# Side-chain changes in a nanobody designed against a bacterial putative methyltransferase

## The starting interface

The starting design was a nanobody (VHH) that lay against the helices and loops of a bacterial putative methyltransferase, using its framework as well as all three CDRs. All structures and binding changes described here were predicted by computation, and none was measured.

Target sequence: MSSYEKIYAVVRKIPYGKVATYGQVAELSGLAGKARVVGYALFRVDLGITDVPWHRVVNYKGEISYSPLRNGADKTQRVLLEEEGIEFNDKGKINLHKYLWRGI

Starting nanobody: QVQLVESGGGLVQPGGSLRLSCAASGFTISKAVMTWVRQAPGKGPEWIAVIRGSRVIIRTDSTKGRFTISRDNAKNTLYLQMTSLKPEDTALYYCAKAPTRGTARKYRGPGTQVTVSS

Folding the sequences together gives this model.
């Protein structure tokens, strides 16, 4: 199973209304210390891959990773998370104590 | 079963206009987070617009001021009005429905081709 397939399998398990960090996904995928590989794999998720909830992955500070290279997916990600009941504070951060998936 | 079917694409000259439609069945479109996404050959997807309830976000600098998202709840249909079309708008355009509490699954249609060429 490729590194990308391992990452997608982990991300599929993140429940509705919960988030995971890039580092947590890397660790659960057997890729500890390789959070950048998670970023690459999720950047490549096509809308045709309908069962990988890439929007549920945030950085270690509980923030969306904004980038022009994301072509609007970054701004859309916030709307998707808010629909799932996830709250952002005034600094655009998610309370990870409340919303972080435990990895089970 | 959830289905999304896009239409309204075609060949149009630069400066022209098109209205894309996304007919939805199997769910109530006004209760969903809906998006328009486009993808040109050899390029990554571009998230053009998202609508949630009354909240509308039009989200690329390349389409700002030229594209408008709307919906007709009675027809259960999402629209993308495109004006001042440019060759770089050539792409396959999809609508998509966000996941719900019961499933991580996203749904999209097969897409409608927009080709902007002299």
């Amino acid at each position: 199973m490729s590194s990308y397939e391992k990452i997608y399998a982990v991300v599929r398990k993140i429940p509705y209304g919960k988030v995971a960090t890039y580092g947590q996904v890397a660790e659960l995928s057997g890729l500890a210390g390789k959070a950048r590989v998670v970023g690459y794999a999720l950047f490549r998720v096509d809308l045709g891959i309908t069962d990988v909830p890439w929007h549920r992955v945030v950085n270690y500070k509980g923030e969306i990773s904004y980038s022009p290279l994301r072509n609007g997916a970054d701004k859309t990600q916030r709307v998707l998370l808010e629909e799932e009941g996830i709250e952002f504070n005034d600094k655009g951060k998610i309370n990870l104590h409340k919303y972080l998936w435990r990895g089970i | 079963q959830v289905q999304l079917v896009e239409s309204g694409g075609g060949l149009v000259q630069p400066g022209g206009s098109l209205r894309l439609s996304c007919a939805a069945s199997g769910f109530t479109i006004s209760k969903a987070v809906m998006t328009w996404v486009r993808q040109a050959p050899g390029k990554g997807p571009e998230w053009i617009a998202v609508i949630r309830g009354s909240r509308v976000i039009i989200r690329t600098d390349s389409t700002k001021g030229r594209f408008t998202i709307s919906r007709d709840n009675a027809k259960n249909t999402l629209y993308l009005q495109m004006t001042s079309l440019k060759p770089e708008d050539t792409a396959l355009y999809y609508c998509a429905k966000a996941p719900t509490r019961g499933t991580a699954r996203k749904y999209r249609g097969p897409g409608t081709q927009v080709t902007v060429s002299s």

Residues are numbered sequentially along each chain, not by an antibody scheme. Nanobody framework residue W47 rested against target L47, W54, G72, A73 and T76 and shared a backbone hydrogen bond with target N71. In CDR2, V50, R52 and I57 gathered around the target's helical V79, while R52 and R55 formed salt bridges with target E83 and E82, respectively. V33 in CDR1 also met target E83, and CDR3 ran past target Y16, T50, P53 and H55.

## CDR3 and CDR2 along the target's loops and helices

The first design, K106I in CDR3, made the modelled interaction stronger. Isoleucine kept the lysine's backbone hydrogen bond with target T50 but not its packing there. No new contact explained the gain, although a hydrophobic side chain may have suited the neighborhood of target W54. This design became the baseline, the best so far, on which further changes were made and judged.

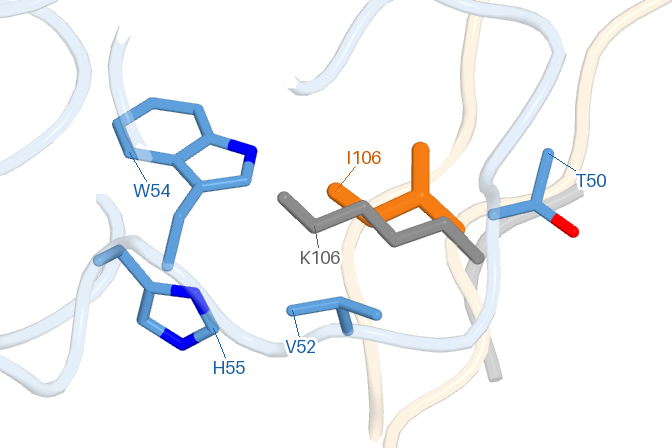
K106I beside target T50, V52, W54 and H55, with the old side chain in gray, the new one in orange and target residues in blue. Dashes in these pictures mark polar contacts in a single prediction; some don't hold up in repeat predictions, and the text doesn't count them.

R101K, also in CDR3, left computed binding about the same. Lysine lay against target Y16 as arginine had, consistent with either long, positive side chain serving beside that ring. Nanobody I57 lost contact with target V79, and the change was not kept.

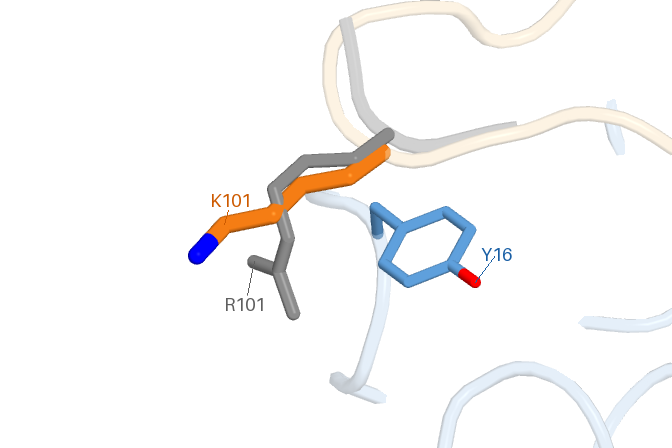
R101K next to target Y16.

With V50Y in CDR2, computed binding went down. Tyrosine retained the valine's contact with target V79 and added packing and a hydrogen bond to target T76. However, nanobody R52 and I57 came away from V79, and R52 stopped packing against target E82. The large ring probably crowded its neighbors, and valine was retained.

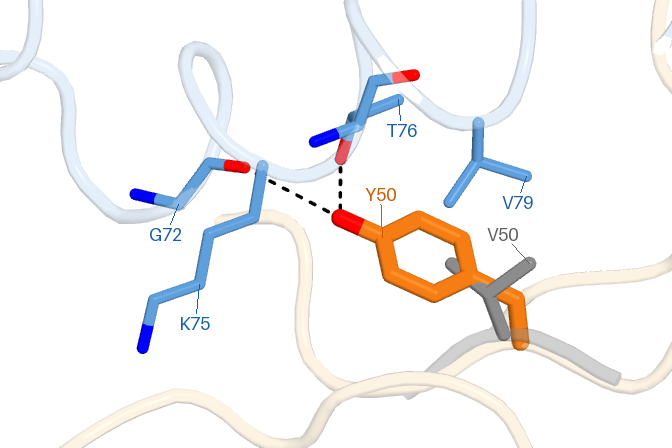
V50Y among target G72, K75, T76 and V79.

A design combining I58Y in CDR2 with R101K and A104P in CDR3 was expected to be a stronger binder. I58 had lacked a steady partner, whereas tyrosine reached target G72 and K75. K101 stayed against target Y16 and added a backbone hydrogen bond to it. Position 104 exchanged contact with target P53 for a backbone hydrogen bond to target R56, perhaps because proline restrained the loop in a suitable shape. Nanobody P99 also reached Y16, while I106 lost its hydrogen bond to target T50. No single change could be credited, although R101K alone had been neutral. All three entered the baseline.

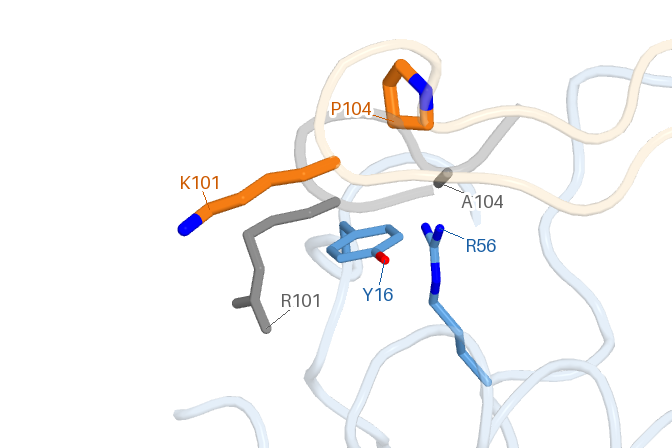
A104P and R101K with target Y16 and R56, the earlier nanobody superimposed on the new pose.

## CDR3 and the neighboring CDR1

A98H, at the base of CDR3, weakened the modelled interaction. Alanine had only grazed target L80, and histidine pressed against it more fully, but the backbone hydrogen bonds from nanobody K101 and P104 to target Y16 and R56 disappeared. The added bulk seemed to disturb the loop, and new contacts with target D51 and G48 did not compensate. The baseline stood.

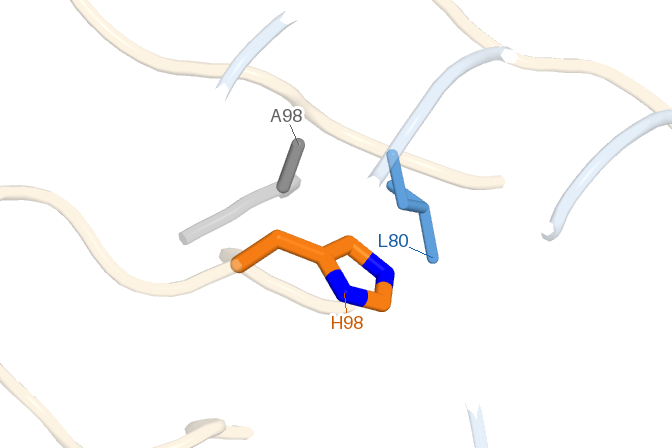
A98H beside target L80.

When V33H in CDR1 was combined with P99M and I106N in CDR3, computed binding fell sharply. In the baseline, V33 had met target V79 and E83, P99 had met target Y16, and I106 had lightly touched target T50, W54, H55 and L80. The new design could not be placed reliably, so contacts could not apportion the loss. None of the changes was kept.

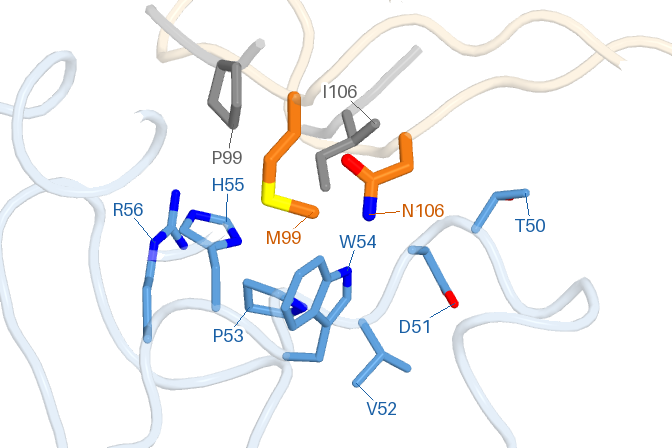
P99M and I106N with the target stretch from T50 to R56.

The A98R design was expected to be a much weaker binder and was set aside. Arginine made fuller contact with target L80 than alanine had, but the nanobody shifted, separating its W47 and Y58 from target G72 and its P99 from target Y16. As with histidine, the base of CDR3 appeared to lack room for a large, polar side chain.

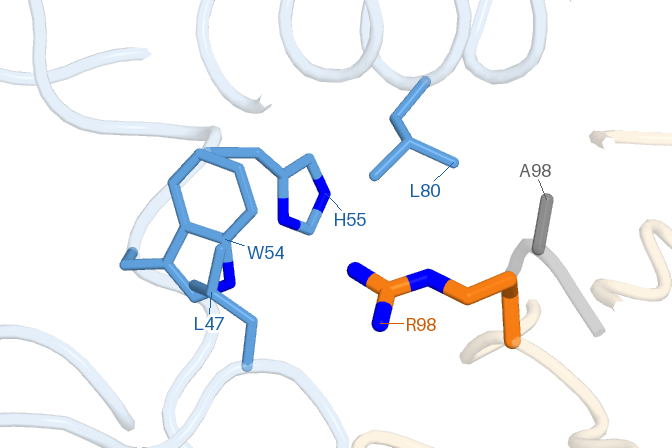
A98R near target L47, W54, H55 and L80.

Together, the CDR3 changes A98H, T100S and R105K made the modelled interaction far weaker. Histidine again lay against target L80, and serine, like threonine, only brushed target Y16. Lysine did not maintain the arginine's salt bridge with target D51, and the framework lost its contacts with target N71 and G72. A98H had been unfavorable alone, but the further loss could not be assigned to one change. The baseline was retained.

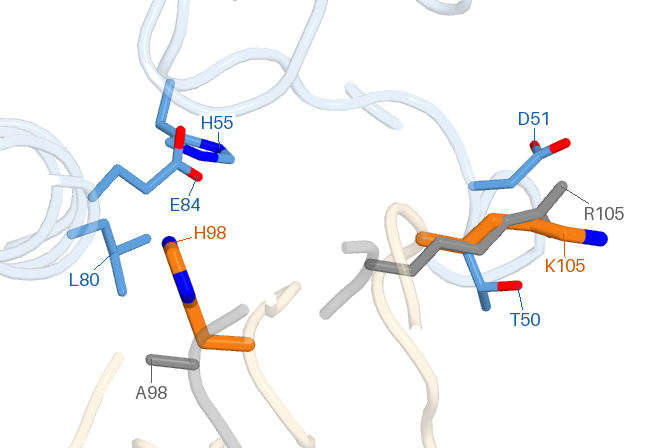
A98H and R105K with target T50, D51, H55, L80 and E84.

With I29F in CDR1, computed binding went up. Neither side chain made steady contact with the target, but in CDR3, P104 gained packing against target Y16, and I106 against target W54 and H55. The effect was presumably indirect, with phenylalanine perhaps supporting the loops from within the nanobody. I29F joined the baseline.

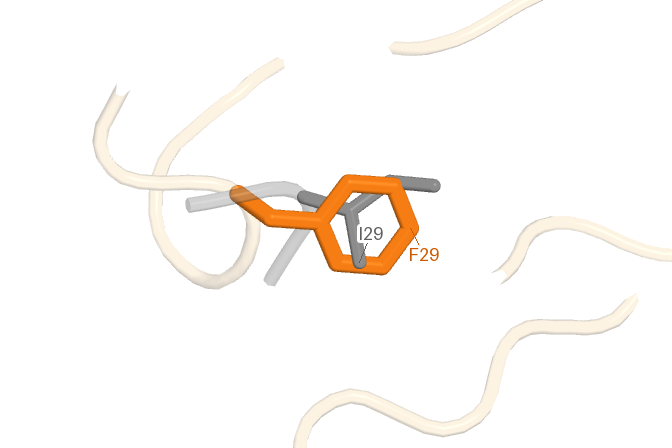
I29F, with no target residue near enough to be drawn.

P99H in CDR3 lowered computed binding greatly and was not adopted. Proline had rested on target Y16, whereas histidine found no steady partner, and nanobody K101 and P104 lost their contacts with Y16 as well. The backbone hydrogen bond between nanobody I106 and target T50 returned without offsetting this. Proline probably both supplied a nonpolar surface and shaped the loop around the tyrosine.

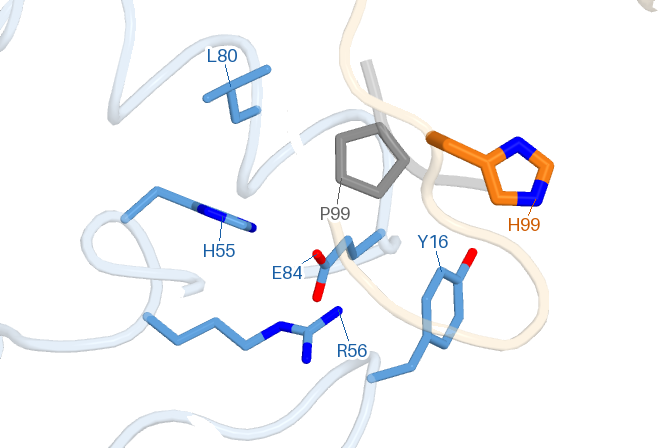
P99H with target Y16, H55, R56, L80 and E84.

## CDR2 at target T76 and V79

The modelled interaction became much weaker with V50E. Valine had packed against target T76 and V79; glutamate kept the V79 contact and hydrogen-bonded to T76, while nanobody I106 lost target H55. Burying a charge beside V79 was probably costly. Tyrosine had also gained a hydrogen bond here without benefit, suggesting that a compact, nonpolar fit mattered more. Valine stayed.

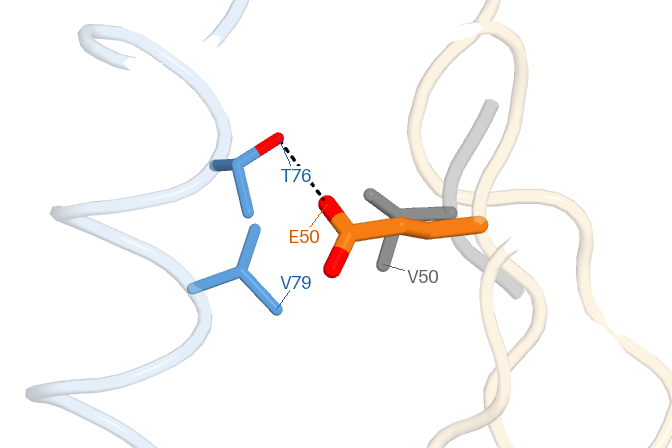
V50E facing target T76 and V79.

## The CDR3 loop near target Y16 and D51

R105M made no appreciable difference to computed binding and was not carried forward. In this baseline, arginine made only glancing contact with target D51, and methionine lay more closely against it. The salt bridge seen earlier at this position therefore appeared dispensable.

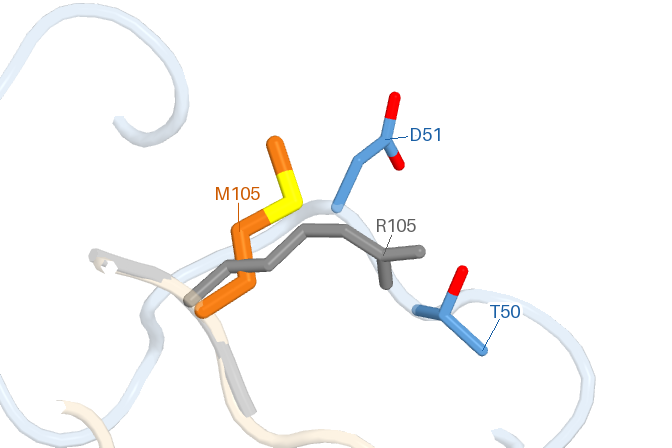
R105M beside target T50 and D51.

P104V gave a design expected to bind far more weakly. Proline had packed against target Y16 and made a backbone hydrogen bond to target R56. Valine met target P53 instead, and nanobody T103 took over the bond to R56. Target Y16 also lost its contact with nanobody P99 and its hydrogen bond with K101. The proline ring seemed to organize the loop, and it was retained.

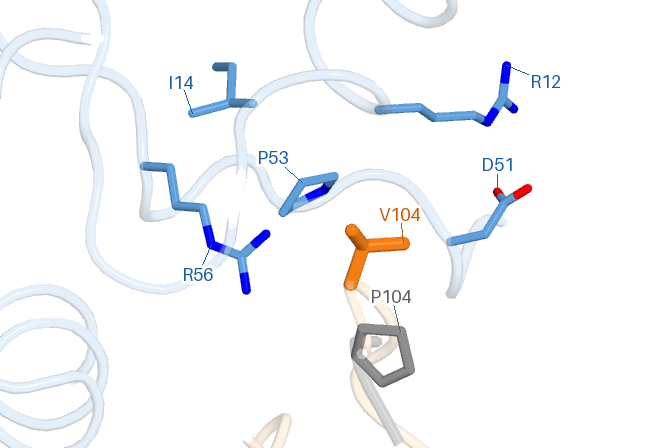
P104V with target R12, I14, D51, P53 and R56, the earlier nanobody superimposed on the new pose.

Computed binding went down with T100V. Both residues only skimmed target Y16, but nanobody K101 lost its hydrogen bond to that residue, P104 lost its packing there, and I106 left target H55. Because valine resembles threonine in size, the hydroxyl may have helped maintain the loop's shape. The baseline was unchanged.

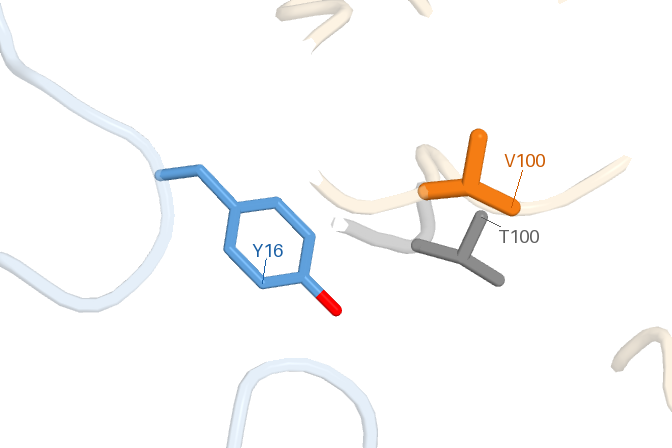
T100V next to target Y16.

## CDR1 and CDR3 around target L80 and E83

K31N in CDR1 left the modelled interaction essentially as it was. Lysine and asparagine each made only marginal contact with target E83, so the positive charge apparently contributed little. Lysine was kept.

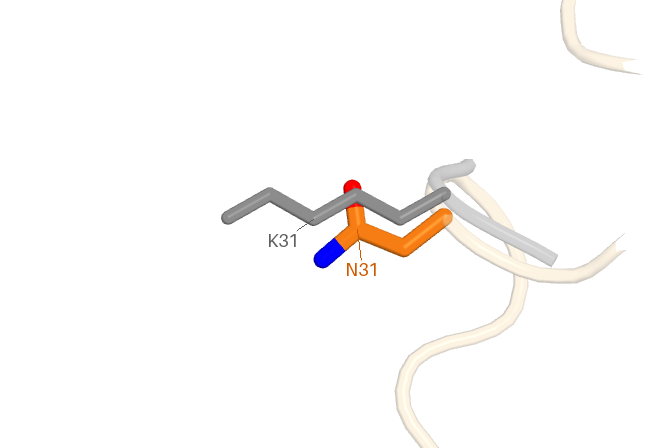
K31N, with no target residue within drawing distance.

A98R, now made on the baseline containing F29, sent computed binding down steeply. Alanine had sat just within reach of target L80 and E83, and the arginine design had no dependable placement from which to read contacts. The result agreed with the earlier inference of limited room, and alanine remained.

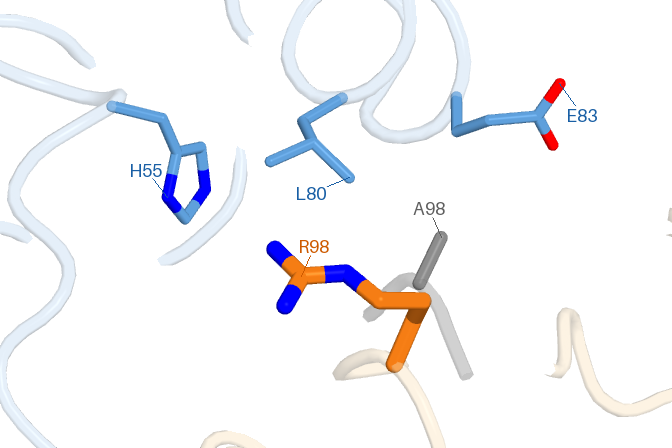
A98R near target H55, L80 and E83.

A design with V33F in CDR1 and T100V and I106N in CDR3 was expected to be a far weaker binder. Beforehand, V33 had met target E83, T100 had grazed target Y16, and I106 had nestled against target W54, H55 and L80. The new arrangement was too uncertain to interpret. Polar asparagine may have suited that largely nonpolar patch poorly, but only T100V had been examined alone. The changes were discarded.

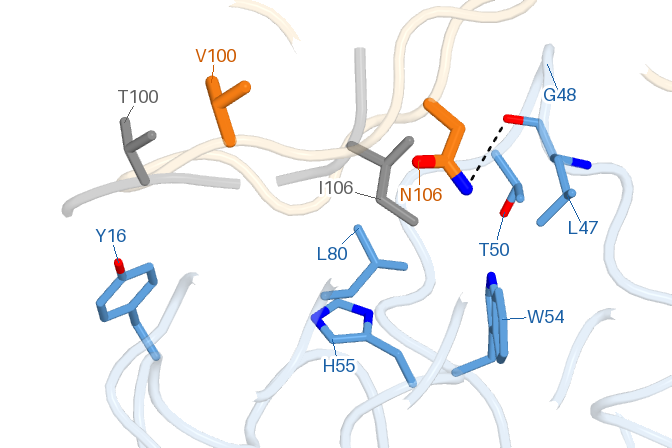
I106N and T100V with target Y16, L47, G48, T50, W54, H55 and L80.

## The interface as a whole

The best design carried I29F, I58Y, R101K, A104P and K106I. Its modelled interaction was far stronger than that of the starting design, and its interface was predicted with confidence.

Best nanobody: QVQLVESGGGLVQPGGSLRLSCAASGFTFSKAVMTWVRQAPGKGPEWIAVIRGSRVIYRTDSTKGRFTISRDNAKNTLYLQMTSLKPEDTALYYCAKAPTKGTPRIYRGPGTQVTVSS

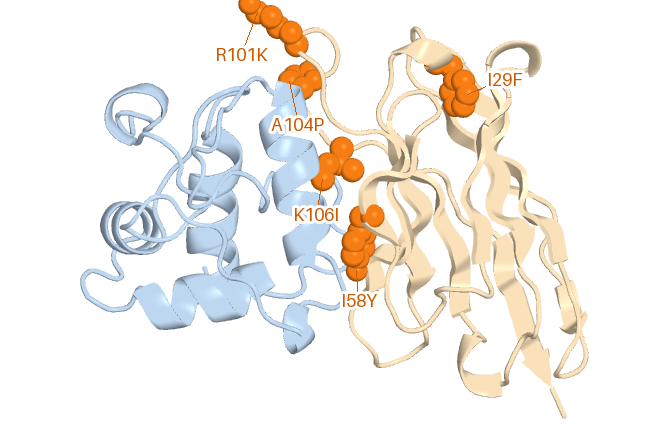
The whole final complex, with the target in pale blue, the nanobody in pale orange and side chains that differ from the start as orange spheres.

The predictions favored a broad interface shared between framework and loops. Aromatic W47 of the nanobody covered target W54, G72, A73 and T76, while V37, P45 and Y94 surrounded target L47, and positively charged R52 paired with target E82 and E83. These positions were never varied, so their value was inferred from contacts alone. Along the target's helical surface, the favored design placed a compact, nonpolar V50 against T76 and V79 and an aromatic Y58 against G72 and K75.

In CDR3, the predictions favored a small residue at 98, prolines at 99 and 104, threonine at 100 and lysine or arginine at 101, apparently holding the loop against target Y16. They also favored hydrophobic isoleucine at 106, facing target W54, H55 and L80, and phenylalanine at CDR1 position 29, away from direct contact. Nanobody positions 31 and 105 each tolerated loss of their charge. The changes to avoid, by these predictions, were bulk at 98, a large or charged residue at 50, and replacement of either CDR3 proline, even where the new side chain gained a contact of its own.